Researcher: The target is a thioredoxin family protein from Mycoplasmatota: MFKELMWNEAENKIASTKDIVFFVEFTTKWCNDCKVMKPIVDSLAEQYSEDANIQFIKIDAEDSELFRNYTNKLQILKVPTHMIFLNNEIINKGYEYWPKEILNSWIEKALSLIEKEKIDY

The starting minibinder is: DLPYASEERAQAALREFFRLVNEGAPIDEETYRRYRVLIRRHYSPESAAELERYLRRRIEEAQQ

The predicted pose of the binder on its target:
């Protein structure tokens, strides 16, 4: 289930939480393209609802002053934007439309990095 | 065509295309060719390559 946060709150959570993948979708209230992606990303959130190593966050990019804010490092220039964070690093970022299978593969790559790190130690 | 009107139509076409892709609609070579130009124009080179690899796999699977 997606949790709606302001970006400053989500940024703090991402920076302080180790070994949890954060799938973050940036949207706006007027975003028609986000409506197309909504059933896809909701399905992903449900698919991973029992996985303790991943959380889903939704950010209103206008409310958080991110949309086309060229001074911000996130560069949310289009909506929707899907980003995956792990250990305060951006693993993937994509603008606009993506097939569910590709978004799923980004998540699995990020999750595998948690498992690899634990094994390598 | 006006660049602005063309861009809005391209975005609408891509939106409909990906809705069908995500619903599992079959993708044949003719459909892929029609949308490949829009994908390459709308996405970065790296993103377009990732999408095209995925779409080619879907086409190959549909031809089994």
């Amino acid at each position: 289930m997606f949790k709606e946060l302001m970006w400053n709150e989500a940024e703090n959570k991402i920076a302080s939480t180790k070994d949890i993948v954060f799938f973050v979708e940036f949207t706006t209230k007027w975003c028609n393209d986000c409506k197309v992606m909504k059933p896809i990303v909701d399905s992903l959130a449900e698919q991973y609802s029992e996985d303790a190593n991943i959380q889903f966050i939704k950010i209103d990019a206008e409310d958080s002053e991110l949309f086309r804010n060229y001074t911000n490092k996130l560069q949310i220039l289009k909506v929707p934007t899907h980003m995956i964070f792990l250990n305060n690093e951006i693993i993937n970022k994509g603008y606009e439309y993506w097939p569910k299978e590709i978004l799923n593969s980004w998540i699995e790559k990020a999750l595998s990095l948690i498992e690899k790190e634990k094994i390598d130690y | 065509d006006l660049p602005y009107a063309s861009e809005e139509r391209a975005q609408a076409a891509l939106r409909e295309f990906f809705r069908l892709v995500n619903e599992g609609a079959p993708i044949d070579e003719e459909t892929y060719r029609r949308y490949r130009v829009l994908i390459r124009r709308h996405y970065s080179p790296e993103s377009a390559a990732e999408l095209e690899r995925y779409l080619r796999r879907r086409i190959e699977e549909a031809q089994q």

Modeller: All structures and binding outcomes here are computed predictions, not measurements.

Researcher: Do the binder mutations Q11K and R19I raise predicted binding?

Modeller: They do, and this mutant becomes the parent sequence. In the binder's first helix, Q11 only grazes the target's E96 and Y97, whereas K11 forms salt bridges with its D33 and E96. I19 settles against target V36, which R19 hardly meets. Charge pairing and hydrophobic contact could each help.

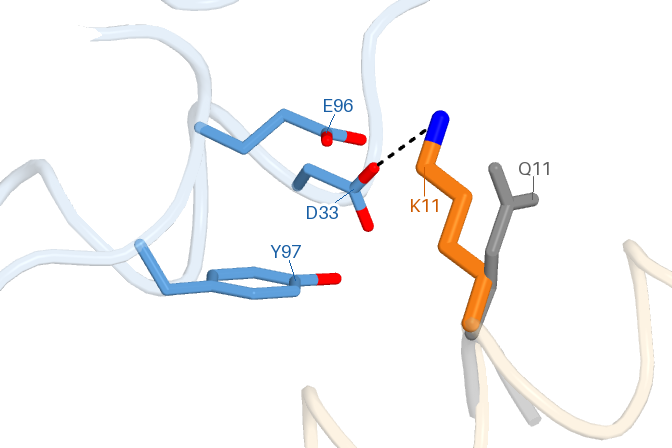
Q11K beside target D33, E96 and Y97, with the old side chain gray, the new one orange and target residues blue. Throughout, dashed lines are the polar contacts of just the one model drawn; the text follows the consensus of the predictions, so the two can differ.

Researcher: Consider E16D, S47D and Q63A. Do they raise, lower or preserve binding?

Modeller: They raise predicted binding and are carried forward. Binder positions 16 and 63 make no lasting target contact. In the third helix, D47 rests against target W98 as serine does, while binder R15 loses its salt bridge to target D33. These contacts don't explain the gain.

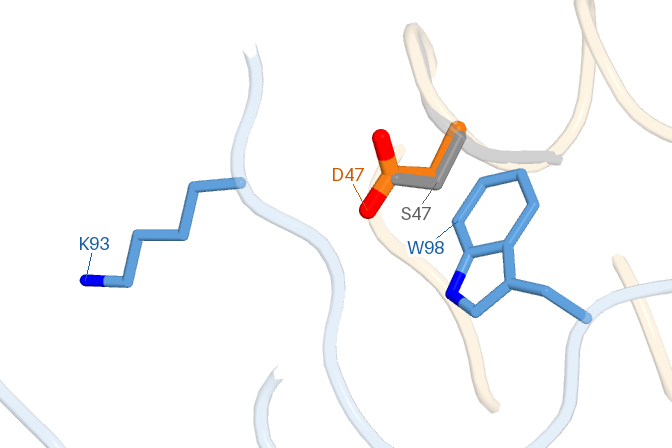
S47D with target K93 and W98.

Researcher: Should R15F with N22M be considered a gain-of-binding mutant?

Modeller: No, it loses a great deal of predicted binding. In the first helix, F15 adds target M37 and I40 to arginine's V36 and Y97. M22 keeps target P99 but gives up I40 and the hydrogen bond to K100's backbone, and binder I19 and V21 lose their contacts. Extra hydrophobicity apparently doesn't compensate.

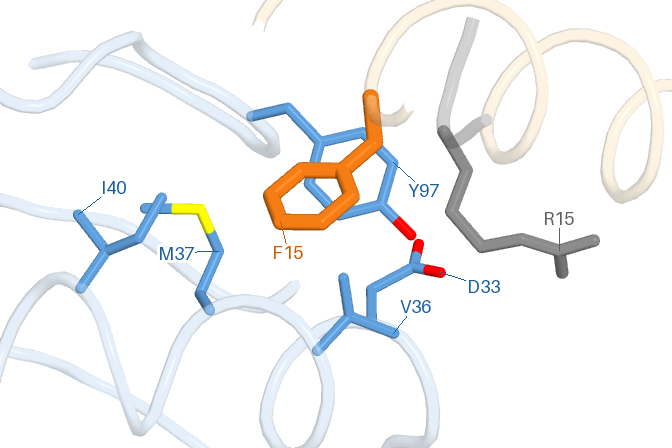
R15F with target D33, V36, M37, I40 and Y97.

Researcher: Does L51V bring stronger binding than the parent sequence has?

Modeller: No, modelled binding weakens sharply. From the third helix, L51 spans target W98 and P99. Valine meets W98 and I102 instead, and binder V21 also loses P99. The shorter side chain probably leaves that proline poorly covered.

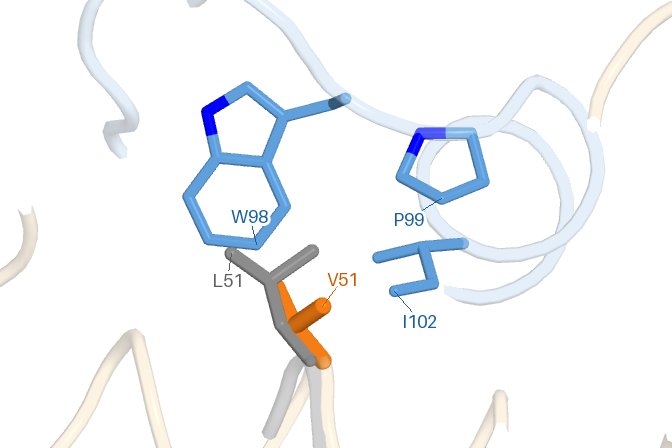
L51V with target W98, P99 and I102.

Researcher: Is R15M with I19W likely to harm binding?

Modeller: Yes, it is predicted to be very harmful. M15 still lies against target V36 and Y97, and W19 extends from V36 to P39. Binder F18 and R57 gain polar contacts, while V21 loses target P99. The contacts don't readily account for so large a drop.

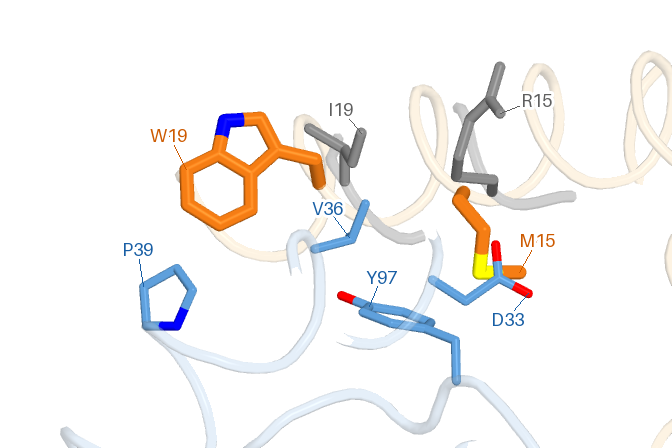
R15M and I19W with target D33, V36, P39 and Y97.

Researcher: Say whether K11R raises binding.

Modeller: It doesn't; it lowers predicted binding. Lysine pairs with target D33 and E96, but arginine only with E96. Since the charge is unchanged, side-chain geometry seems to matter.

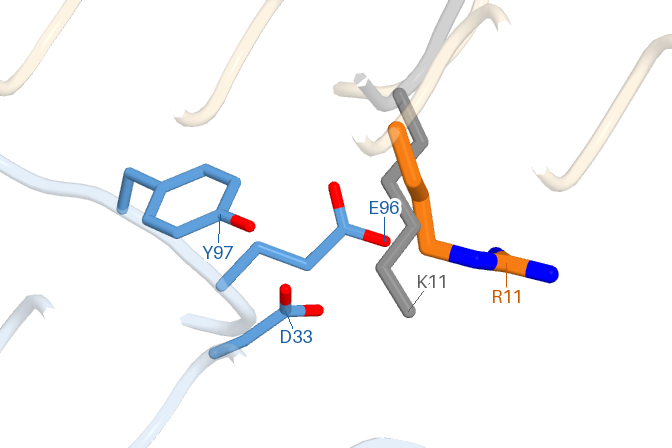
K11R with target D33, E96 and Y97.

Researcher: Take R9A with N22F. Is binding raised, lowered or preserved?

Modeller: Raised, in the prediction, making this the parent sequence. Binder position 9 has no stable target contact. F22 trades the hydrogen bond to target K100 for a broad hydrophobic patch, adding V36, M37 and W98 to I40 and P99. Binder R15 regains target D33 and H42 forms a backbone hydrogen bond with target K78, though F18 and V21 leave P99. Covering the patch may help, but neither mutation is isolated.

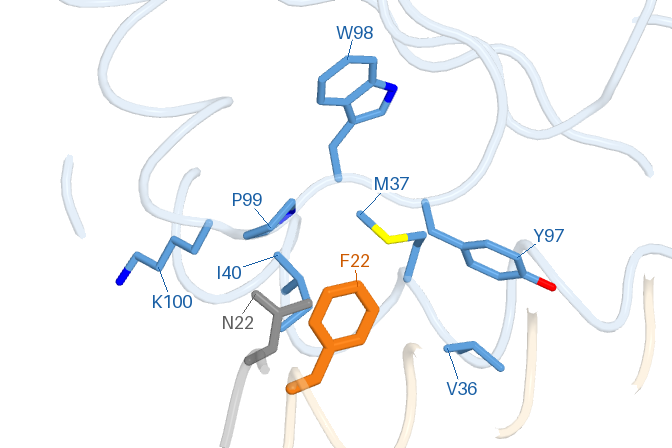
N22F with target V36, M37, I40 and Y97 through K100.

Researcher: Does H42Y with Y54M count as a gain-of-binding mutant?

Modeller: No, predicted binding falls steeply, and the binder can't be placed reliably. In the parent sequence, H42 in the second helix bonds to target K78, and Y54 in the third lies across target P99, E101 and I102. Losing that ring may matter, but the new contacts are unknown.

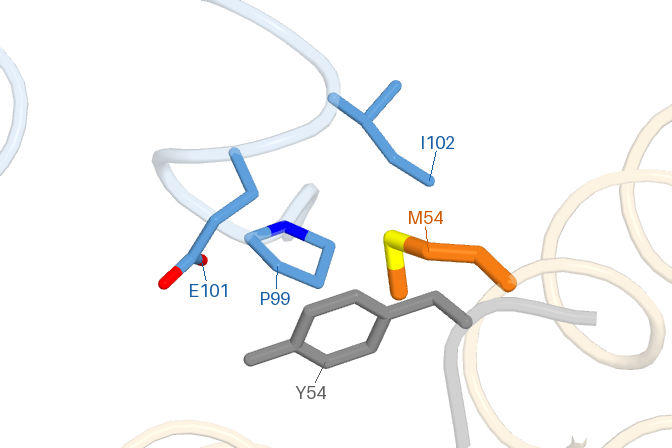
Y54M with target P99, E101 and I102.

Researcher: Does L14F with H42Y bind more strongly than the parent sequence?

Modeller: No, computed binding weakens. In the first helix, F14 meets target Y97 more fully than leucine, and Y42 retains the backbone bond to target K78. However, binder K11 loses its salt bridges and L51 loses target W98, which may outweigh the closer packing.

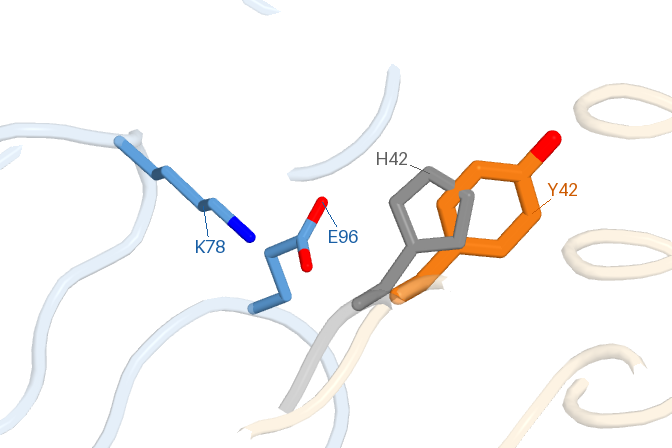
H42Y with target K78 and E96.

Researcher: Are F22L, H42Y, Y43M and Y54M together likely to be harmful?

Modeller: Yes, severe harm is predicted, with no trustworthy bound arrangement. They remove F22's ring from the hydrophobic patch, Y54's from target P99, and the binder's loop residue Y43, which touches target W98 and hydrogen-bonds to Y97's backbone. Their effects can't be separated.

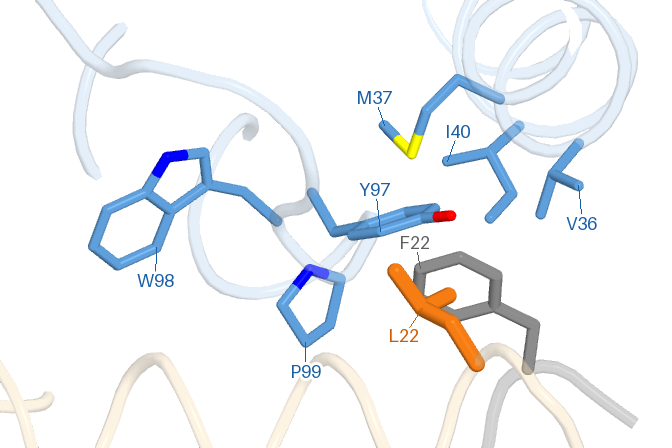
F22L with target V36, M37, I40 and Y97 through P99.

Researcher: Do F22W and E50L raise binding?

Modeller: They don't; predicted binding is much lower. W22 reaches only target P39 and I40, leaving most of phenylalanine's patch. In the third helix, L50 keeps target W98 and I102 but cannot make glutamate's hydrogen bond to W106. Either loss could contribute.

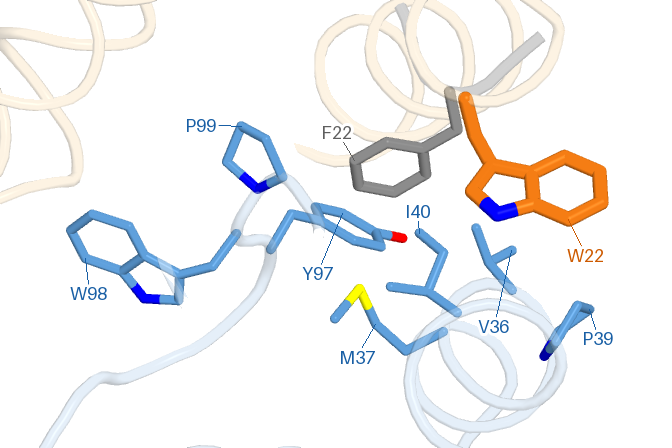
F22W with target V36, M37, P39, I40 and Y97 through P99.

Researcher: Consider L14Y, Y43L, E50I and L51Y. Which way does binding go?

Modeller: Far down in the prediction, and the binder shifts position. Y14, like leucine, only skims the target. L43 loses the hydrogen bond to target Y97, I50 loses target W98 and W106, and Y51 keeps P99 but not W98. A disrupted fit around W98 is a plausible cause.

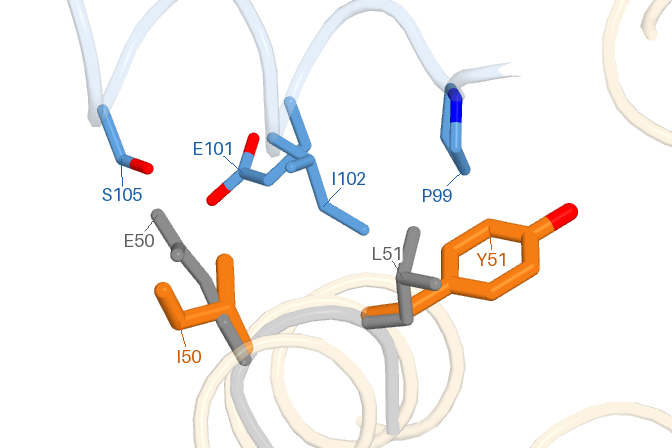
L51Y and E50I with target P99, E101, I102 and S105, the old binder laid onto the new pose.

Researcher: Should L14W, R15N and Y54V together be considered a gain?

Modeller: No, they lose heavily in predicted binding, and no dependable complex emerges. L14 has little target contact, but R15 pairs with target D33 and hydrogen-bonds to Y97, while Y54 covers P99, E101 and I102. Shorter residues at 15 and 54 may not reach those partners.

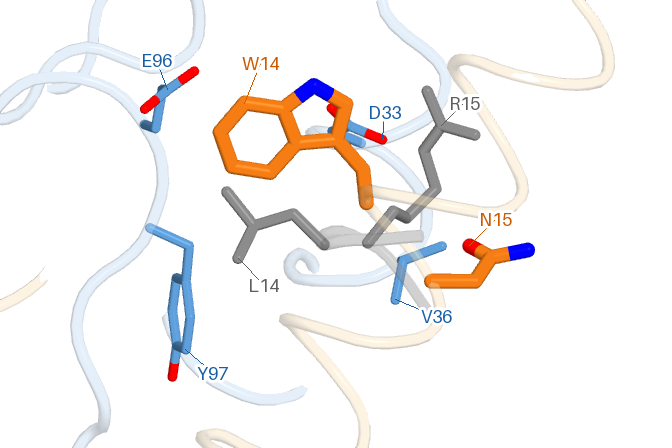
R15N and L14W with target D33, V36, E96 and Y97.

Researcher: Does F22I alone bring stronger binding?

Modeller: No, modelled binding weakens greatly. Of the target patch under phenylalanine, isoleucine retains only I40, although binder F18 recovers P99. Hydrophobicity alone seems insufficient: isoleucine offers neither the ring's coverage nor asparagine's hydrogen bonding.

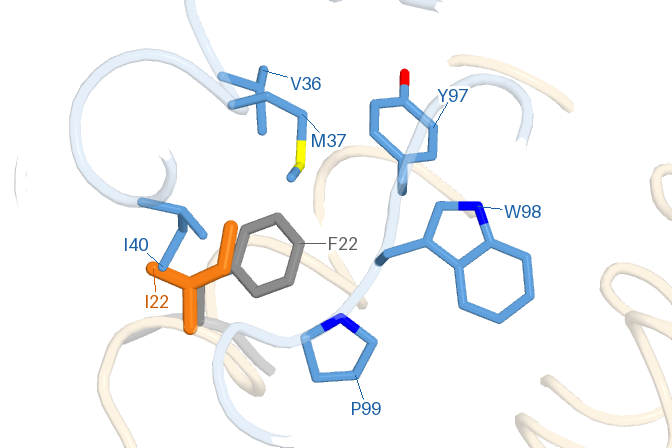
F22I with target V36, M37, I40 and Y97 through P99.

Researcher: Are R15Y, E50D, L51K and Y54H likely to hurt binding?

Modeller: Yes, a large loss is predicted, with placement too uncertain to read contacts. The mutant removes the charge pairing with target D33, shortens W106's hydrogen-bond partner, puts a charge where leucine meets W98 and P99, and shrinks the ring beside I102. Any of these could hurt.

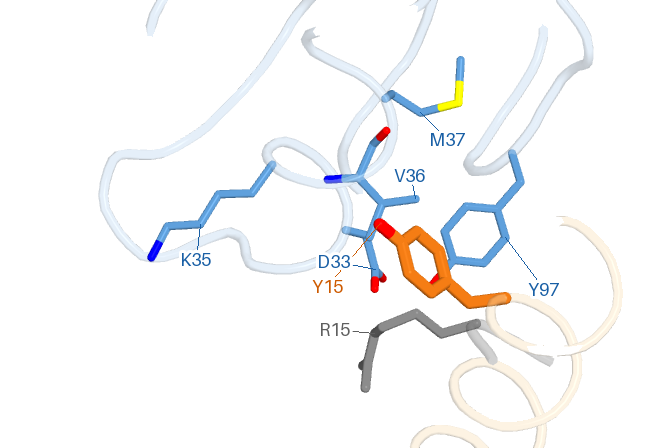
R15Y with target D33, K35, V36, M37 and Y97, the mutant laid onto the earlier design's pose.

Researcher: Say whether K11T, L14R, D47R and Y54F raise binding.

Modeller: They don't; predicted binding drops a long way, and the pose is unresolved. Threonine cannot make K11's salt bridges, arginines bring positive charge to positions facing target Y97 and W98, and binder position 54 loses its hydroxyl. No single mutation can be blamed.

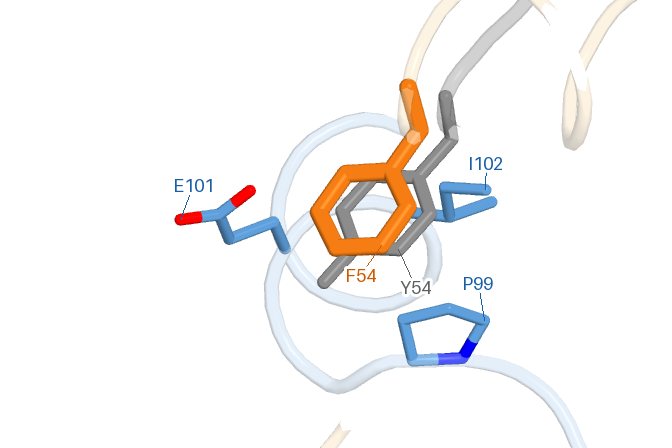
Y54F with target P99, E101 and I102.

Researcher: Does D47E raise, lower or preserve binding?

Modeller: It raises predicted binding and joins the parent sequence. Either acid rests against target W98. Binder L51 gains target I102, while H42 loses its bond to target K78 and E50 leaves W98. The longer side chain may adjust nearby packing, but the contacts give no clear reason.

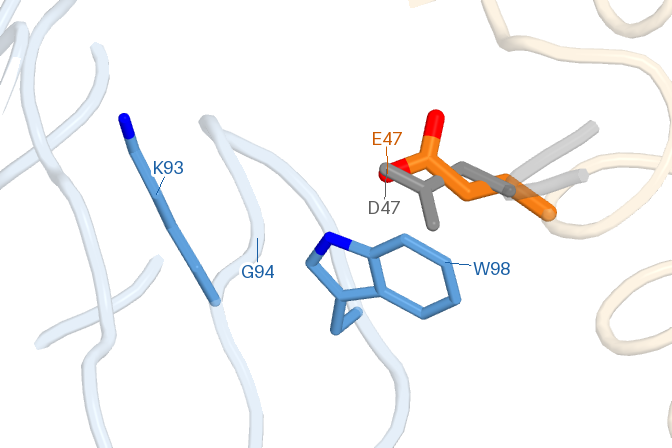
D47E with target K93, G94 and W98.

Researcher: Is F22N with Y35M, E47D and I59V a gain-of-binding mutant?

Modeller: Yes, it gains predicted binding and becomes the parent sequence. N22 covers less than phenylalanine but keeps target I40 and P99 and hydrogen-bonds to the backbone of W98 and K100. Binder F18 and V21 return to P99, and E50 joins D47 against W98, though R15 loses its polar contacts. Positions 35 and 59 make no persistent target contact. Backbone bonding may help, but neither reversion is tested alone.

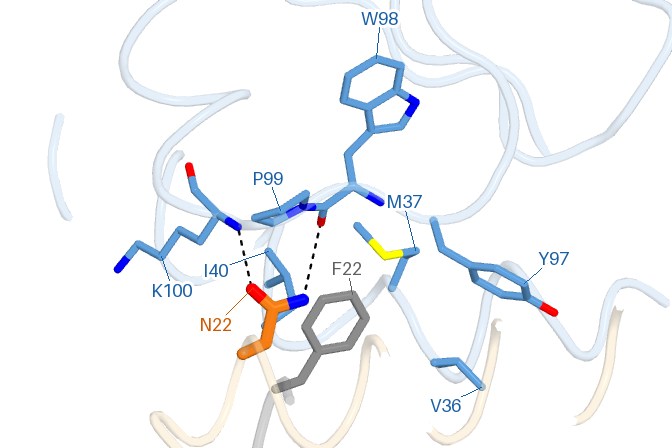
F22N with target V36, M37, I40 and Y97 through K100.

Researcher: Are K11R, R15L and L51M likely to be harmful?

Modeller: Yes, binding is expected to be far weaker. R11 pairs with target D33 but loses E96, L15 keeps target V36 and Y97, and M51 loses P99. Binder N22 also loses its bond to W98. The changes at 11 and 51 echo the earlier single mutants and may contribute.

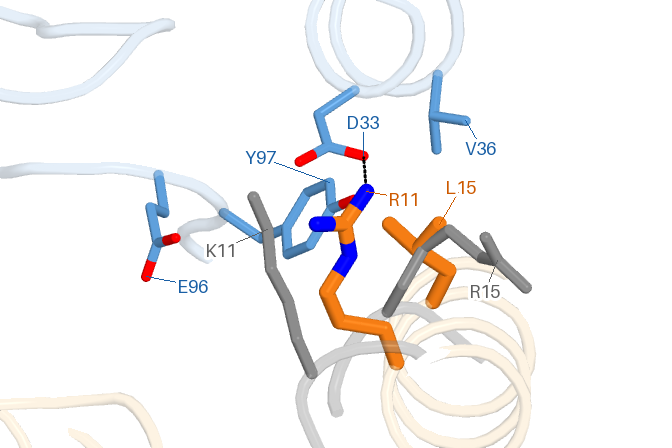
K11R and R15L with target D33, V36, E96 and Y97.

Researcher: Which design is best overall?

Modeller: The current parent sequence, carrying R9A, Q11K, E16D, R19I, Y35M, S47D, I59V and Q63A. It has a confidently modelled interface and far better predicted binding than the start: DLPYASEEAAKAALRDFFILVNEGAPIDEETYRRMRVLIRRHYSPEDAAELERYLRRRVEEAAQ

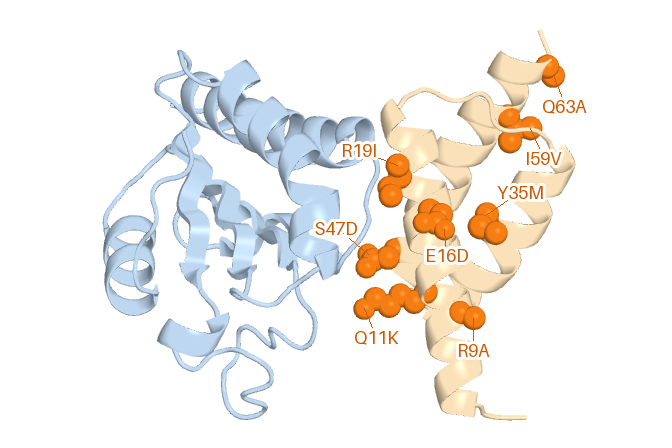
The final complex, target pale blue and binder pale orange, with side chains that differ from the start as orange spheres.

Researcher: What does this target want from a binder?

Modeller: The predictions favor enclosing the target's Y97, W98 and P99 loop. Binder L14, R15 and F18 meet Y97; Y43, an acid at 47 and E50 meet W98; F18, V21 and Y54 cover P99; and leucine at 51 spans W98 and P99. Nearby, binder I19 covers target V36.

They also favor well-placed polar groups: lysine at 11 between target D33 and E96, and hydrogen bonds from binder H42, Y43, E50 and Y54 to target E96, Y97's backbone, W106 and E101, respectively. Position 22 suits asparagine for backbone bonding or phenylalanine for broad coverage.

The clearest things to avoid are K11R, F22I and L51V, each of which lowers predicted binding alone. Every mutant replacing L14, R15, H42, Y43, E50 or Y54 also fares worse, though always with other mutations present. Simply adding hydrophobic bulk is not reliably favored.